Mutations at the interface of a minibinder for a mycobacterial uridine kinase

The chemical problem here is a mixed surface. The target is a uridine kinase from Mycobacteriales, an enzyme that phosphorylates uridine. The site offers a nonpolar stretch, Val39, Pro40, Phe42 and Pro44, flanked by the arginines Arg200, Arg229 and Arg235, with the acidic Asp231 and Asp234 close by. A binder has to cover the greasy part and still give the charged part suitable partners.

The starting binder is a 66-residue helical protein. Its third helix lies along the nonpolar stretch, while its second helix and a loop reach the edges. The structures and the binding outcomes are all computed: treat them as reasonable guesses from a predictive model, not as measurements.

Target sequence: MSRSSQHDGSGIRRGSACHPGRAGPQEDPRAGVCCDGAVPQFVPITQDGLADLLADRLHALPGRRVIAVDAPDAAQPVAFAERAAERLRGTGRSAEVVALHDYVRPASLRMEFGREDEFSYRTAWFDYDAVRREVVDALREHGRWLPALWDETADRSARAAVRAAPADLVLFLAGPMLLGRDLAFDLTVRLDLSETALRRRTPQDEHWTIPALLRYDRENSETPTFSARWDHPDRPALSRD

Starting binder sequence: MSLLEKIKSYFKKNESELSKEEKKLLKKVIKVLEEKEEELEEVESFGVDNEKNIPEVAAYVLAWYD

Computed backbone of the complex, before any changes:
Amino acid sequence: MSRSSQHDGSGIRRGSACHPGRAGPQEDPRAGVCCDGAVPQFVPITQDGLADLLADRLHALPGRRVIAVDAPDAAQPVAFAERAAERLRGTGRSAEVVALHDYVRPASLRMEFGREDEFSYRTAWFDYDAVRREVVDALREHGRWLPALWDETADRSARAAVRAAPADLVLFLAGPMLLGRDLAFDLTVRLDLSETALRRRTPQDEHWTIPALLRYDRENSETPTFSARWDHPDRPALSRD
Amino acid sequence: MSLLEKIKSYFKKNESELSKEEKKLLKKVIKVLEEKEEELEEVESFGVDNEKNIPEVAAYVLAWYD
């Protein structure tokens, strides 16, 4: 898990994560030097099992909620978010998904320094400020959200209408590099790929994004509420760290 | 190099520095992989990025195949 970095975030503890703040001078987390808990622990889980776990946790969180599904595109975070939303709807809760790719910036802006620029992918490819304003803040402050801002394929406005949010709406925001940007999520799910799995599962014409993803994970750390190893799509494993 | 060979190499190289629990984990995953044979082609999909993450990969494999 290479999500590194400078502040875990938001400054607000989301959920019940029990990890105290990171102390730079403490032991290497992988040293195994201090205690029996040095060995990594995983619990096998299915994608449906993780969706059920989320639904159970959300029963304790009434009202309008924003959930991050943070993952590289190769892990298909939108597909998982749609699966989770469908299960919530089956229990009677309103649920919808926002794909981060519907918030990509216009090509003229995101490709200013080349079509395959790693810095641009990490910092400017997706309009995280618009996501904060039109999805997260709008839901919380005004009970509404904009489902899509930009049509990536056509490279023009998506022309989506703002939608009114039911009082119990769970809104999943799914896509890469969401954690560590102060987006104030109510729960966060990380679908984690090793570098090897990332290279295997990423289409060849998108491999230029991999250094940006790895660097973002190294430089940004926000402890997710749930972290699952996603290297094999039929063999997820929930992290017990 | 196969996943099994990577794990065996890591164990041999680092044995004196491994904790009791790490040795137990690695010995168990080696046994499981030797018993499951190559028909578990999906095992190679559990990514080993470098030696640092071998214990994590071992725990992941054991979660599904022990």
């Amino acid at each position: 898990m290479s999500r590194s970095s400078q502040h875990d975030g938001s400054g607000i503890r989301r959920g019940s994560a029990c990890h105290p703040g990171r102390a730079g001078p403490q032991e290497d987390p992988r040293a195994g030097v201090c205690c029996d808990g040095a060995v990594p622990q995983f619990v096998p889980i299915t994608q449906d099992g993780l969706a059920d776990l989320l639904a159970d946790r959300l029963h304790a969180l009434p009202g309008r909620r924003v959930i991050a599904v943070d993952a590289p595109d190769a892990a298909q975070p939108v597909a998982f978010a749609e699966r989770a939303a469908e299960r919530l709807r089956g229990t009677g809760r309103s649920a919808e998904v926002v794909a981060l790719h519907d918030y990509v910036r216009p090509a003229s802006l995101r490709m200013e320094f080349g079509r395959e620029d790693e810095f641009s992918y990490r910092t400017a490819w997706f309009d995280y400020d618009a996501v904060r304003r039109e999805v997260v803040d709008a839901l919380r402050e005004h009970g509404r959200w904009l489902p899509a801002l930009w049509d990536e394929t056509a490279d023009r406005s998506a022309r989506a209408a703002v939608r009114a949010a039911p009082a119990d709406l769970v809104l999943f925001l799914a896509g890469p590099m969401l954690l560590g940007r102060d987006l104030a999520f109510d729960l966060t799910v990380r679908l984690d790929l090793s570098e090897t799995a990332l290279r295997r599962r990423t289409p060849q014409d998108e491999h230029w994004t991999i250094p940006a993803l790895l660097r973002y994970d190294r430089e940004n750390s926000e402890t997710p509420t749930f972290s699952a190893r996603w290297d094999h799509p039929d063999r997820p494993a929930l992290s017990r760290d | 190099m196969s996943l099994l060979e990577k794990i065996k190499s890591y164990f041999k190289k680092n044995e004196s520095e491994l904790s009791k629990e790490e040795k137990k984990l690695l010995k168990k995953v080696i046994k499981v992989l030797e018993e499951k044979e190559e028909e578990l082609e999906e095992v190679e999909s559990f990514g080993v990025d470098n030696e640092k993450n071998i214990p994590e990969v071992a725990a992941y494999v054991l979660a599904w195949y022990d």

This starting binder is our first parent. Each variant is compared with the current parent, and replaces it only when predicted to bind better.

1. The first variant carries two mutations in helix 3, E56M and A63H. In the parent, binder Glu56 packs against target Pro40 and Phe42 and forms a salt bridge with Arg229, though Asp192 sits nearby with the same charge. Binder Ala63 rests on Phe42. Taken together, the two mutations may well bind the target less tightly than the parent, so the parent stays. The model gives no trustworthy placement for Met56 or His63. One likely factor is that methionine, being uncharged, cannot keep the salt bridge to Arg229, but the pair cannot be separated.

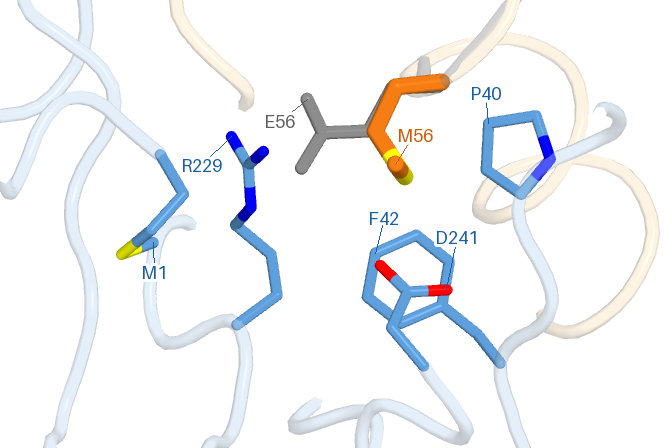
Close-up of E56M, laid onto the parent's pose, with target Pro40, Phe42 and Arg229; the old side chain is gray, the new one orange and the target blue. Only one of the repeated predictions is pictured each time, with dashes for its possible hydrogen bonds; the discussion ignores those that don't recur across predictions.

2. Next comes K52E, at the start of helix 3. Lys52 touches the target only through its backbone, which hydrogen-bonds to target Arg30. The predicted outcome of K52E is no real change in binding, and the parent is kept. Glu52 has no lasting contact with the target. Two other hydrogen bonds also vanish, one from the Gly47 backbone to Asp231 and one from the Tyr60 side chain to the backbone of His232. The contacts alone would suggest a loss, so they don't explain the tie.

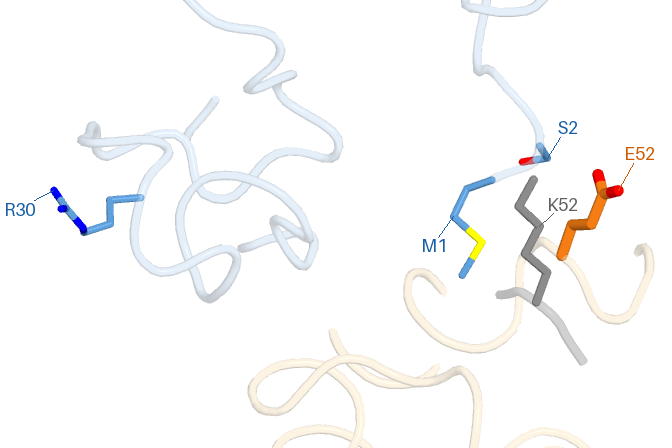
Close-up of K52E with target Arg30, Met1 and Ser2.

3. This variant pairs E22V in helix 2 with E42L in a loop. Glu22 packs on target Val39; Glu42 packs on His232 and forms a salt bridge with Arg235. On this prediction, the pair would make binding no different, and neither mutation is carried forward. Val22 makes only light contact with Cys34, Ala38 and Val39. Leu42 still packs on His232 but, having no charge, cannot hold the salt bridge. The binder shifts: Glu21 now reaches Val39, and Phe46 trades Arg235 for Asp231, while the backbone bonds from Gly47 to Asp231 and from Val48 to Thr196 disappear. Gains and losses may roughly cancel.

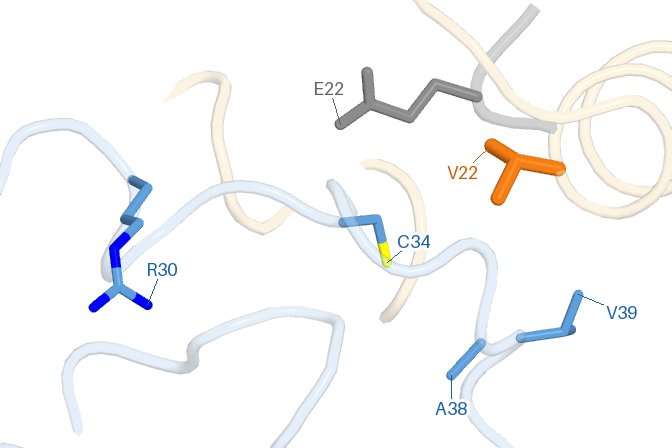
Close-up of E22V with target Arg30, Cys34, Ala38 and Val39.

4. Now a single mutation, A63L, in helix 3. Ala63 is the small residue resting on target Phe42. What would a larger nonpolar side chain do there? Flagging A63L: probably looser than the parent, by this prediction, so alanine stays. No reliable pose emerges for Leu63. Since leucine is just as greasy, the likelier trouble is its size.

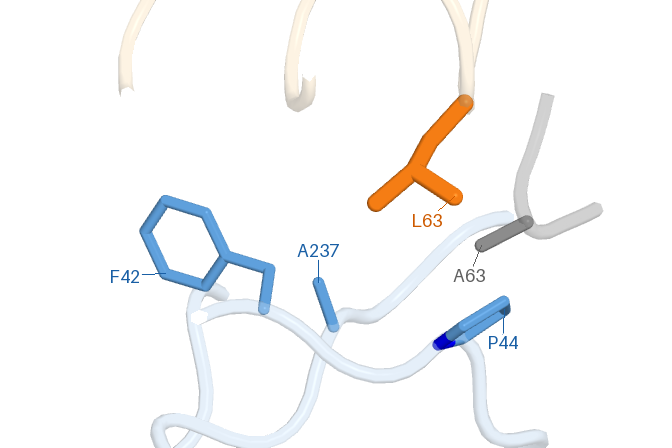
Close-up of A63L with target Phe42, Pro44 and Ala237.

5. Another single mutation, W64Q, one residue along. Trp64 packs on target Pro44, Ile45, Arg235 and Pro236, and its side chain hydrogen-bonds to the backbone of Arg235 and Pro236. In this model, W64Q renders the binder less sticky toward the target, and the tryptophan is retained. Gln64 cannot be placed with confidence. Glutamine can still hydrogen-bond, so the probable cost is the broad aromatic surface it lacks.

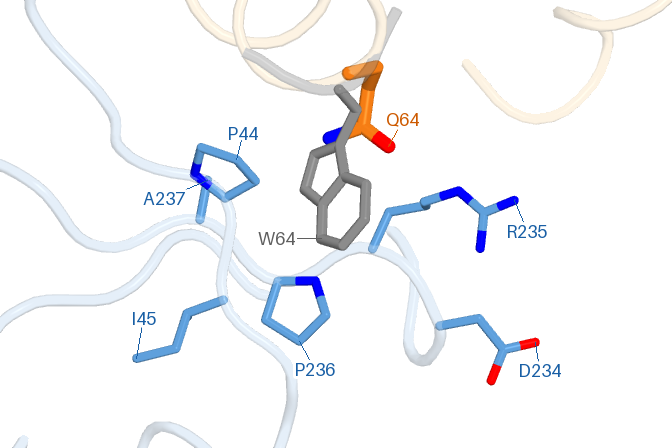
Close-up of W64Q, laid onto the parent's pose, with target Pro44, Ile45, Arg235 and Pro236.

6. Here D49P in a loop is combined with K52W at the start of helix 3. Asp49 packs on target Ser194 and Glu195, and its side chain hydrogen-bonds to the backbone of Glu195 and to both the backbone and side chain of Thr196. Lys52 contributes its backbone bond to Arg30. Taken together, these mutations may well bind the target less tightly than the parent, which therefore stands. Neither new residue has a dependable position. Proline's side chain cannot form Asp49's hydrogen bonds, a plausible part of the loss, though K52W may share the blame.

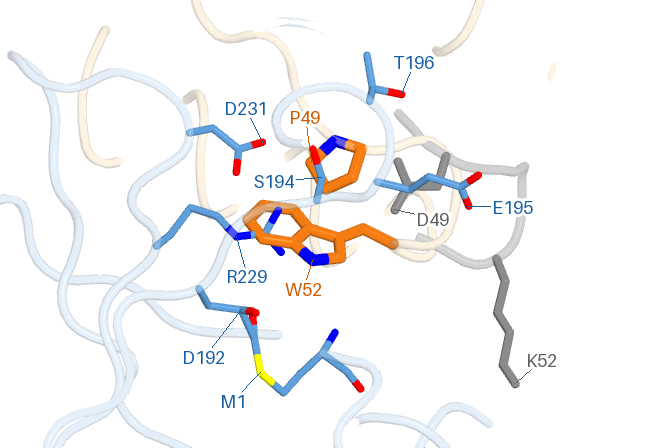
Close-up of D49P and K52W, laid onto the parent's pose, with target Ser194, Glu195, Thr196 and Asp231.

7. The next mutation is P55F, alone, near the start of helix 3. Pro55 packs on target Pro40 and nothing else. The predicted outcome of P55F is a gain in binding to the target, and this variant becomes the new parent. Phe55 packs on Pro29 and Arg30 as well as Pro40. The binder shifts, bringing Glu42 against Arg235, but Phe46 leaves Arg235 and the backbone bonds of Gly47 and Val48 are lost. The larger aromatic side chain probably pays for this by covering more of the target.

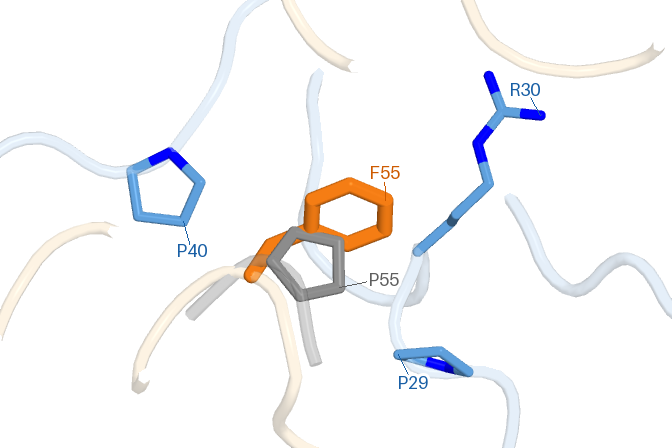
Close-up of P55F, with the old binder laid onto the new pose, and target Pro29, Arg30 and Pro40.

8. On the new parent, F46K in a loop is joined by E56S in helix 3. Phe46 now packs on target Asp231 and His232; Glu56 packs on Pro40 and keeps its salt bridge with Arg229. On this prediction, the pair would make binding much weaker, so both are dropped. No clear pose survives for either residue. Serine is short and uncharged, so losing the salt bridge is a reasonable suspect, but F46K is not tested separately.

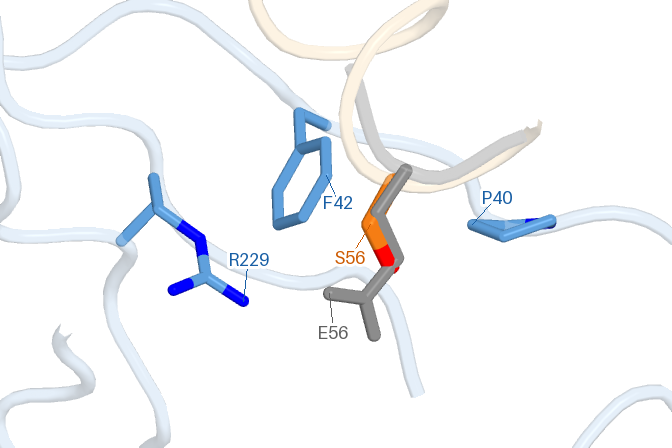
Close-up of E56S, laid onto the parent's pose, with target Pro40, Phe42 and Arg229.

9. This variant has K20R in helix 2 and A63G in helix 3. Lys20 has no steady contact with the target; Ala63 again rests on Phe42. Flagging K20R with A63G: probably far looser than the parent, as modelled, and the parent holds. The model is unsure where either new residue sits. Glycine has no side chain to set against Phe42, which may contribute, yet the loss of one small contact hardly accounts for so large a drop.

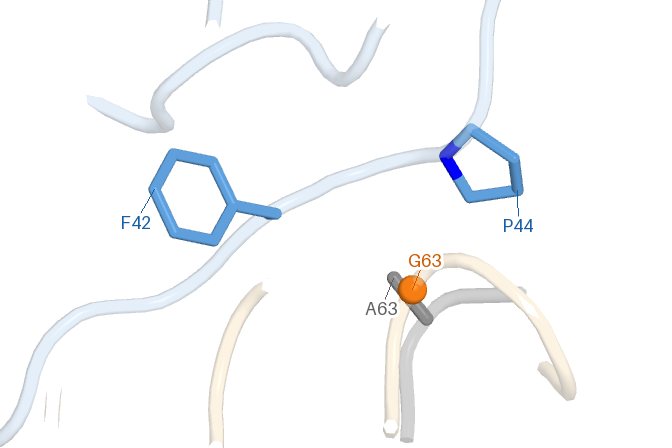
Close-up of A63G, laid onto the parent's pose, with target Phe42 and Pro44.

10. Two helix 3 mutations come next, K52L and A59S. In this parent, Lys52 packs on target Glu27 and forms a salt bridge with Glu195. Ala59 packs on Pro40 and Phe42. In this model, the pair renders the binder far less sticky toward the target, and neither is kept. The new side chains have no settled placement. Serine is close to alanine in size but polar, perhaps a poor match for Pro40 and Phe42; K52L could also matter.

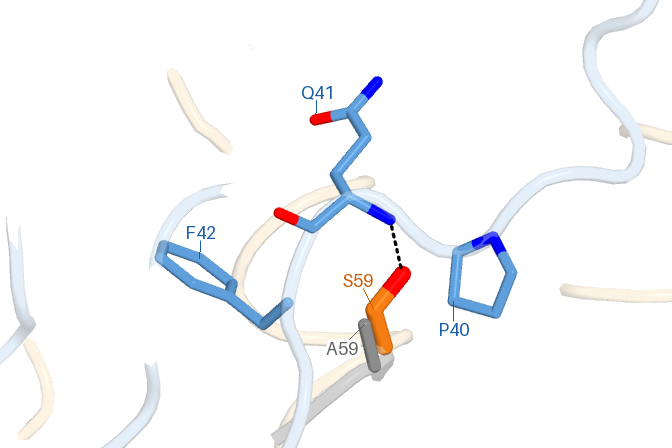
Close-up of A59S with target Pro40, Gln41 and Phe42.

11. Position 59 changes again, to a larger nonpolar residue: A59L, together with K20R. Ala59 still packs on target Pro40 and Phe42, and Lys20 still lacks a steady contact. Taken together, these mutations may well bind the target far less tightly than the parent, so alanine remains. Leu59 and Arg20 are both without a convincing pose. Leucine is nonpolar, so its extra bulk is the likelier problem at position 59.

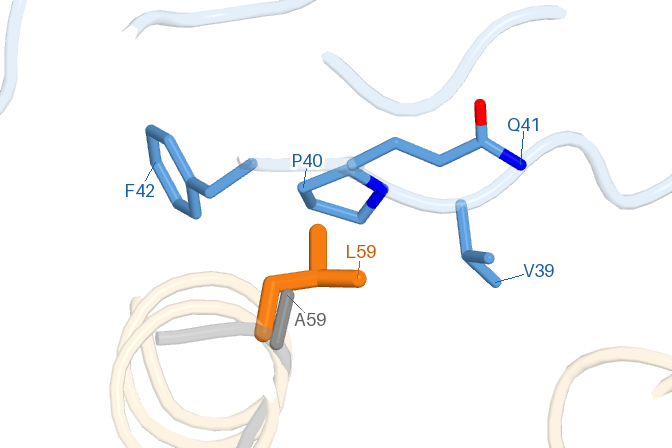
Close-up of A59L, laid onto the parent's pose, with target Val39, Pro40, Gln41 and Phe42.

12. E17D in helix 1 is paired with I54S in helix 3. The Glu17 backbone hydrogen-bonds to target Arg30, and Ile54 packs on Pro29. The predicted outcome of the pair is a large loss of binding to the target, and the parent continues unchanged. Neither replacement is confidently placed. Serine offers less nonpolar surface to Pro29, but these contacts look too modest to explain the scale of the loss.

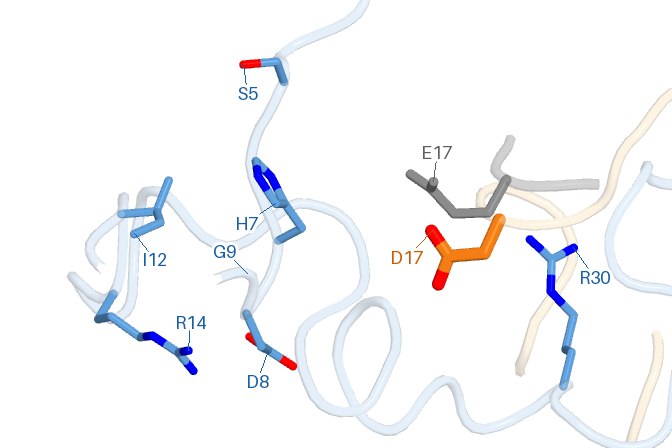
Close-up of E17D with target Arg30, Arg14, His7 and Asp8.

13. Now E22Q in helix 2, with L40I in a loop. Glu22 packs on target Arg30 and Val39 and forms a salt bridge with Arg30; Leu40 has no steady contact. On this prediction, the pair would make binding stronger, and both mutations pass into the new parent. Gln22 packs on Gly37 and Val39, while Ile40 still touches nothing steadily. After a shift, the Ser19 side chain hydrogen-bonds to the backbone of Gly37, and Tyr60 packs on Arg235. Uncharged glutamine may simply sit more easily beside Gly37 and Val39, though L40I is not ruled out as a contributor.

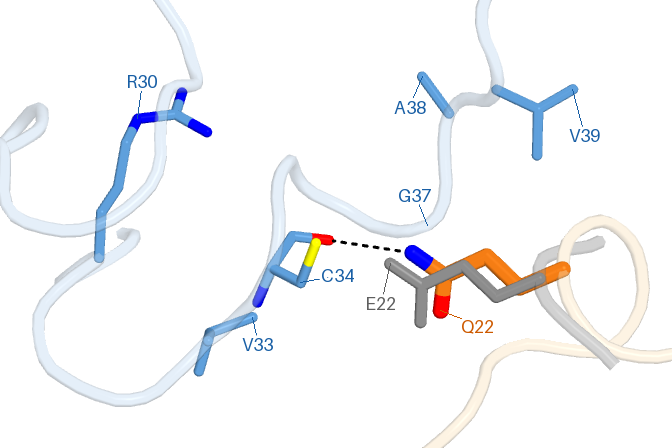
Close-up of E22Q with target Arg30, Gly37, Ala38 and Val39.

14. This variant combines L25Y in helix 2 with F55S in helix 3. Leu25 packs on target Val39, and Phe55 now packs on Pro40. Flagging L25Y with F55S: probably far looser than the parent, according to the model, so both original residues stay. The replacements lack a credible pose. Serine is too small and polar to replace the phenylalanine's nonpolar surface, a likely part of the loss; the share due to L25Y is unknown.

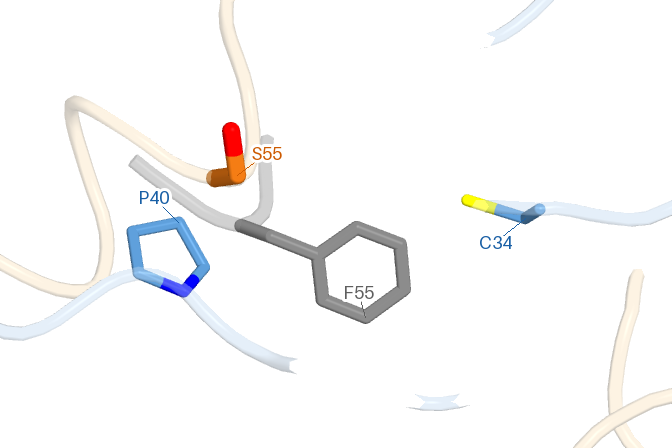
Close-up of F55S, laid onto the parent's pose, with target Cys34 and Pro40.

15. K52E returns, this time with its neighbor N53A. In this parent Lys52 has no steady contact, and Asn53 only grazes target Ser194. In this model, the pair renders the binder stickier toward the target, and both mutations enter the new parent. Neither Glu52 nor Ala53 holds a steady contact. Instead the binder shifts: Glu41 forms a salt bridge with Arg235 and a backbone hydrogen bond to it, despite lying near the like-charged Asp234. Glu42 loses its own salt bridge with Arg235, and Asp49 loses its contacts with Glu195. The benefit looks indirect, and the contacts don't say which mutation brings it.

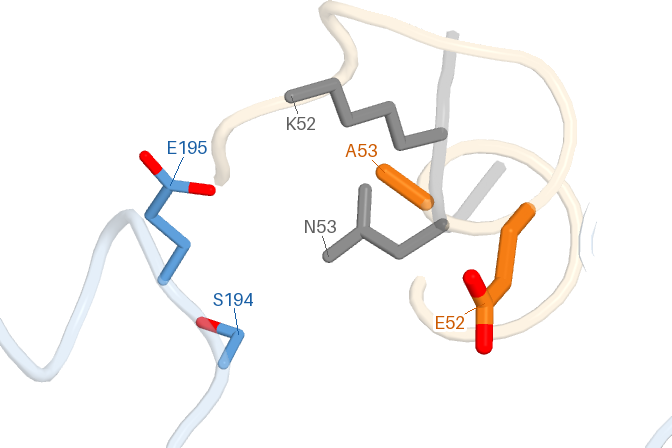
Close-up of K52E and N53A with target Ser194 and Glu195.

16. E41D in a loop is tested with Y60Q in helix 3. Glu41 has the two bonds to target Arg235 just described. Tyr60 packs on Phe42, Arg229 and Ala237, and its side chain hydrogen-bonds to the backbone of Arg235. Taken together, these mutations may well bind the target far less tightly than the parent, which is kept. Asp41 retains the backbone bond but not the salt bridge. Gln60 still packs on Phe42 and Arg229, but loses Ala237 and the bond to Arg235. Asp49 gains contacts with Thr196, evidently not enough to compensate. Losing tyrosine's aromatic ring is one probable cause, with E41D a possible second.

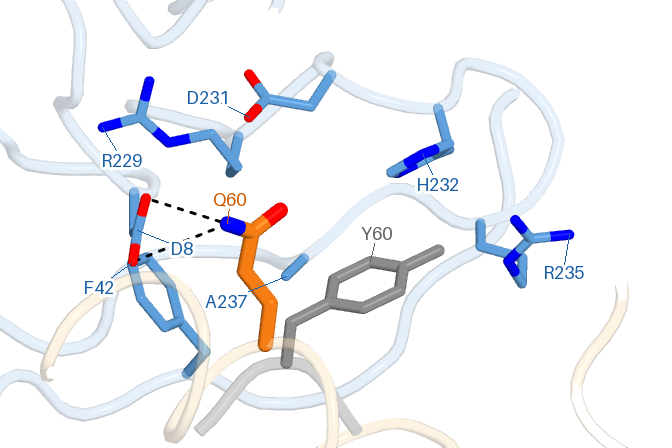
Close-up of Y60Q with target Phe42, Arg229, Arg235 and Ala237.

The best design is therefore the parent from variant 15, carrying E22Q, L40I, K52E, N53A and P55F. It is predicted to bind far better than the starting binder, with a confidently modelled interface.

Final binder sequence: MSLLEKIKSYFKKNESELSKEQKKLLKKVIKVLEEKEEEIEEVESFGVDNEEAIFEVAAYVLAWYD

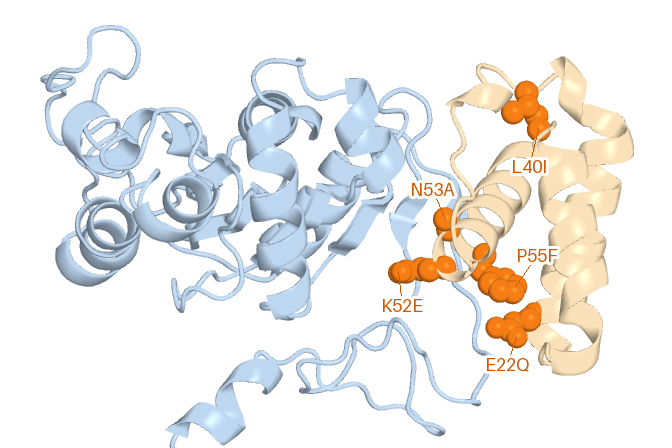
The whole final complex, with the target pale blue, the binder pale orange, and the side chains that differ from the start shown as orange spheres.

What does this target want from a binder? The predictions favor a third helix that meets the nonpolar stretch with side chains of carefully chosen size. Position 64 wants a broad aromatic, tryptophan, against Pro44, Arg235 and Pro236; glutamine fails there on its own. Position 55 favors phenylalanine against Pro40. Positions 59 and 63 face Phe42 and favor alanine. Leucine alone is worse at 63, and every other change at either position came with a partner and also lost.

The charged rim needs matching partners. Glu56 suits Arg229, and both variants that remove its charge do worse, each alongside another mutation. Tyr60 combines an aromatic face with a hydrogen bond to the backbone of Arg235, and is best kept, though its replacement was tested only with E41D. At position 22, near Gly37 and Val39, glutamine appears in the better design, with L40I as its untested companion.

Position 52 is more forgiving: glutamate is neutral alone and part of a gain with N53A. The predictions advise against bulk at 59 or 63, against small polar residues at 55, and against giving up the tryptophan at 64.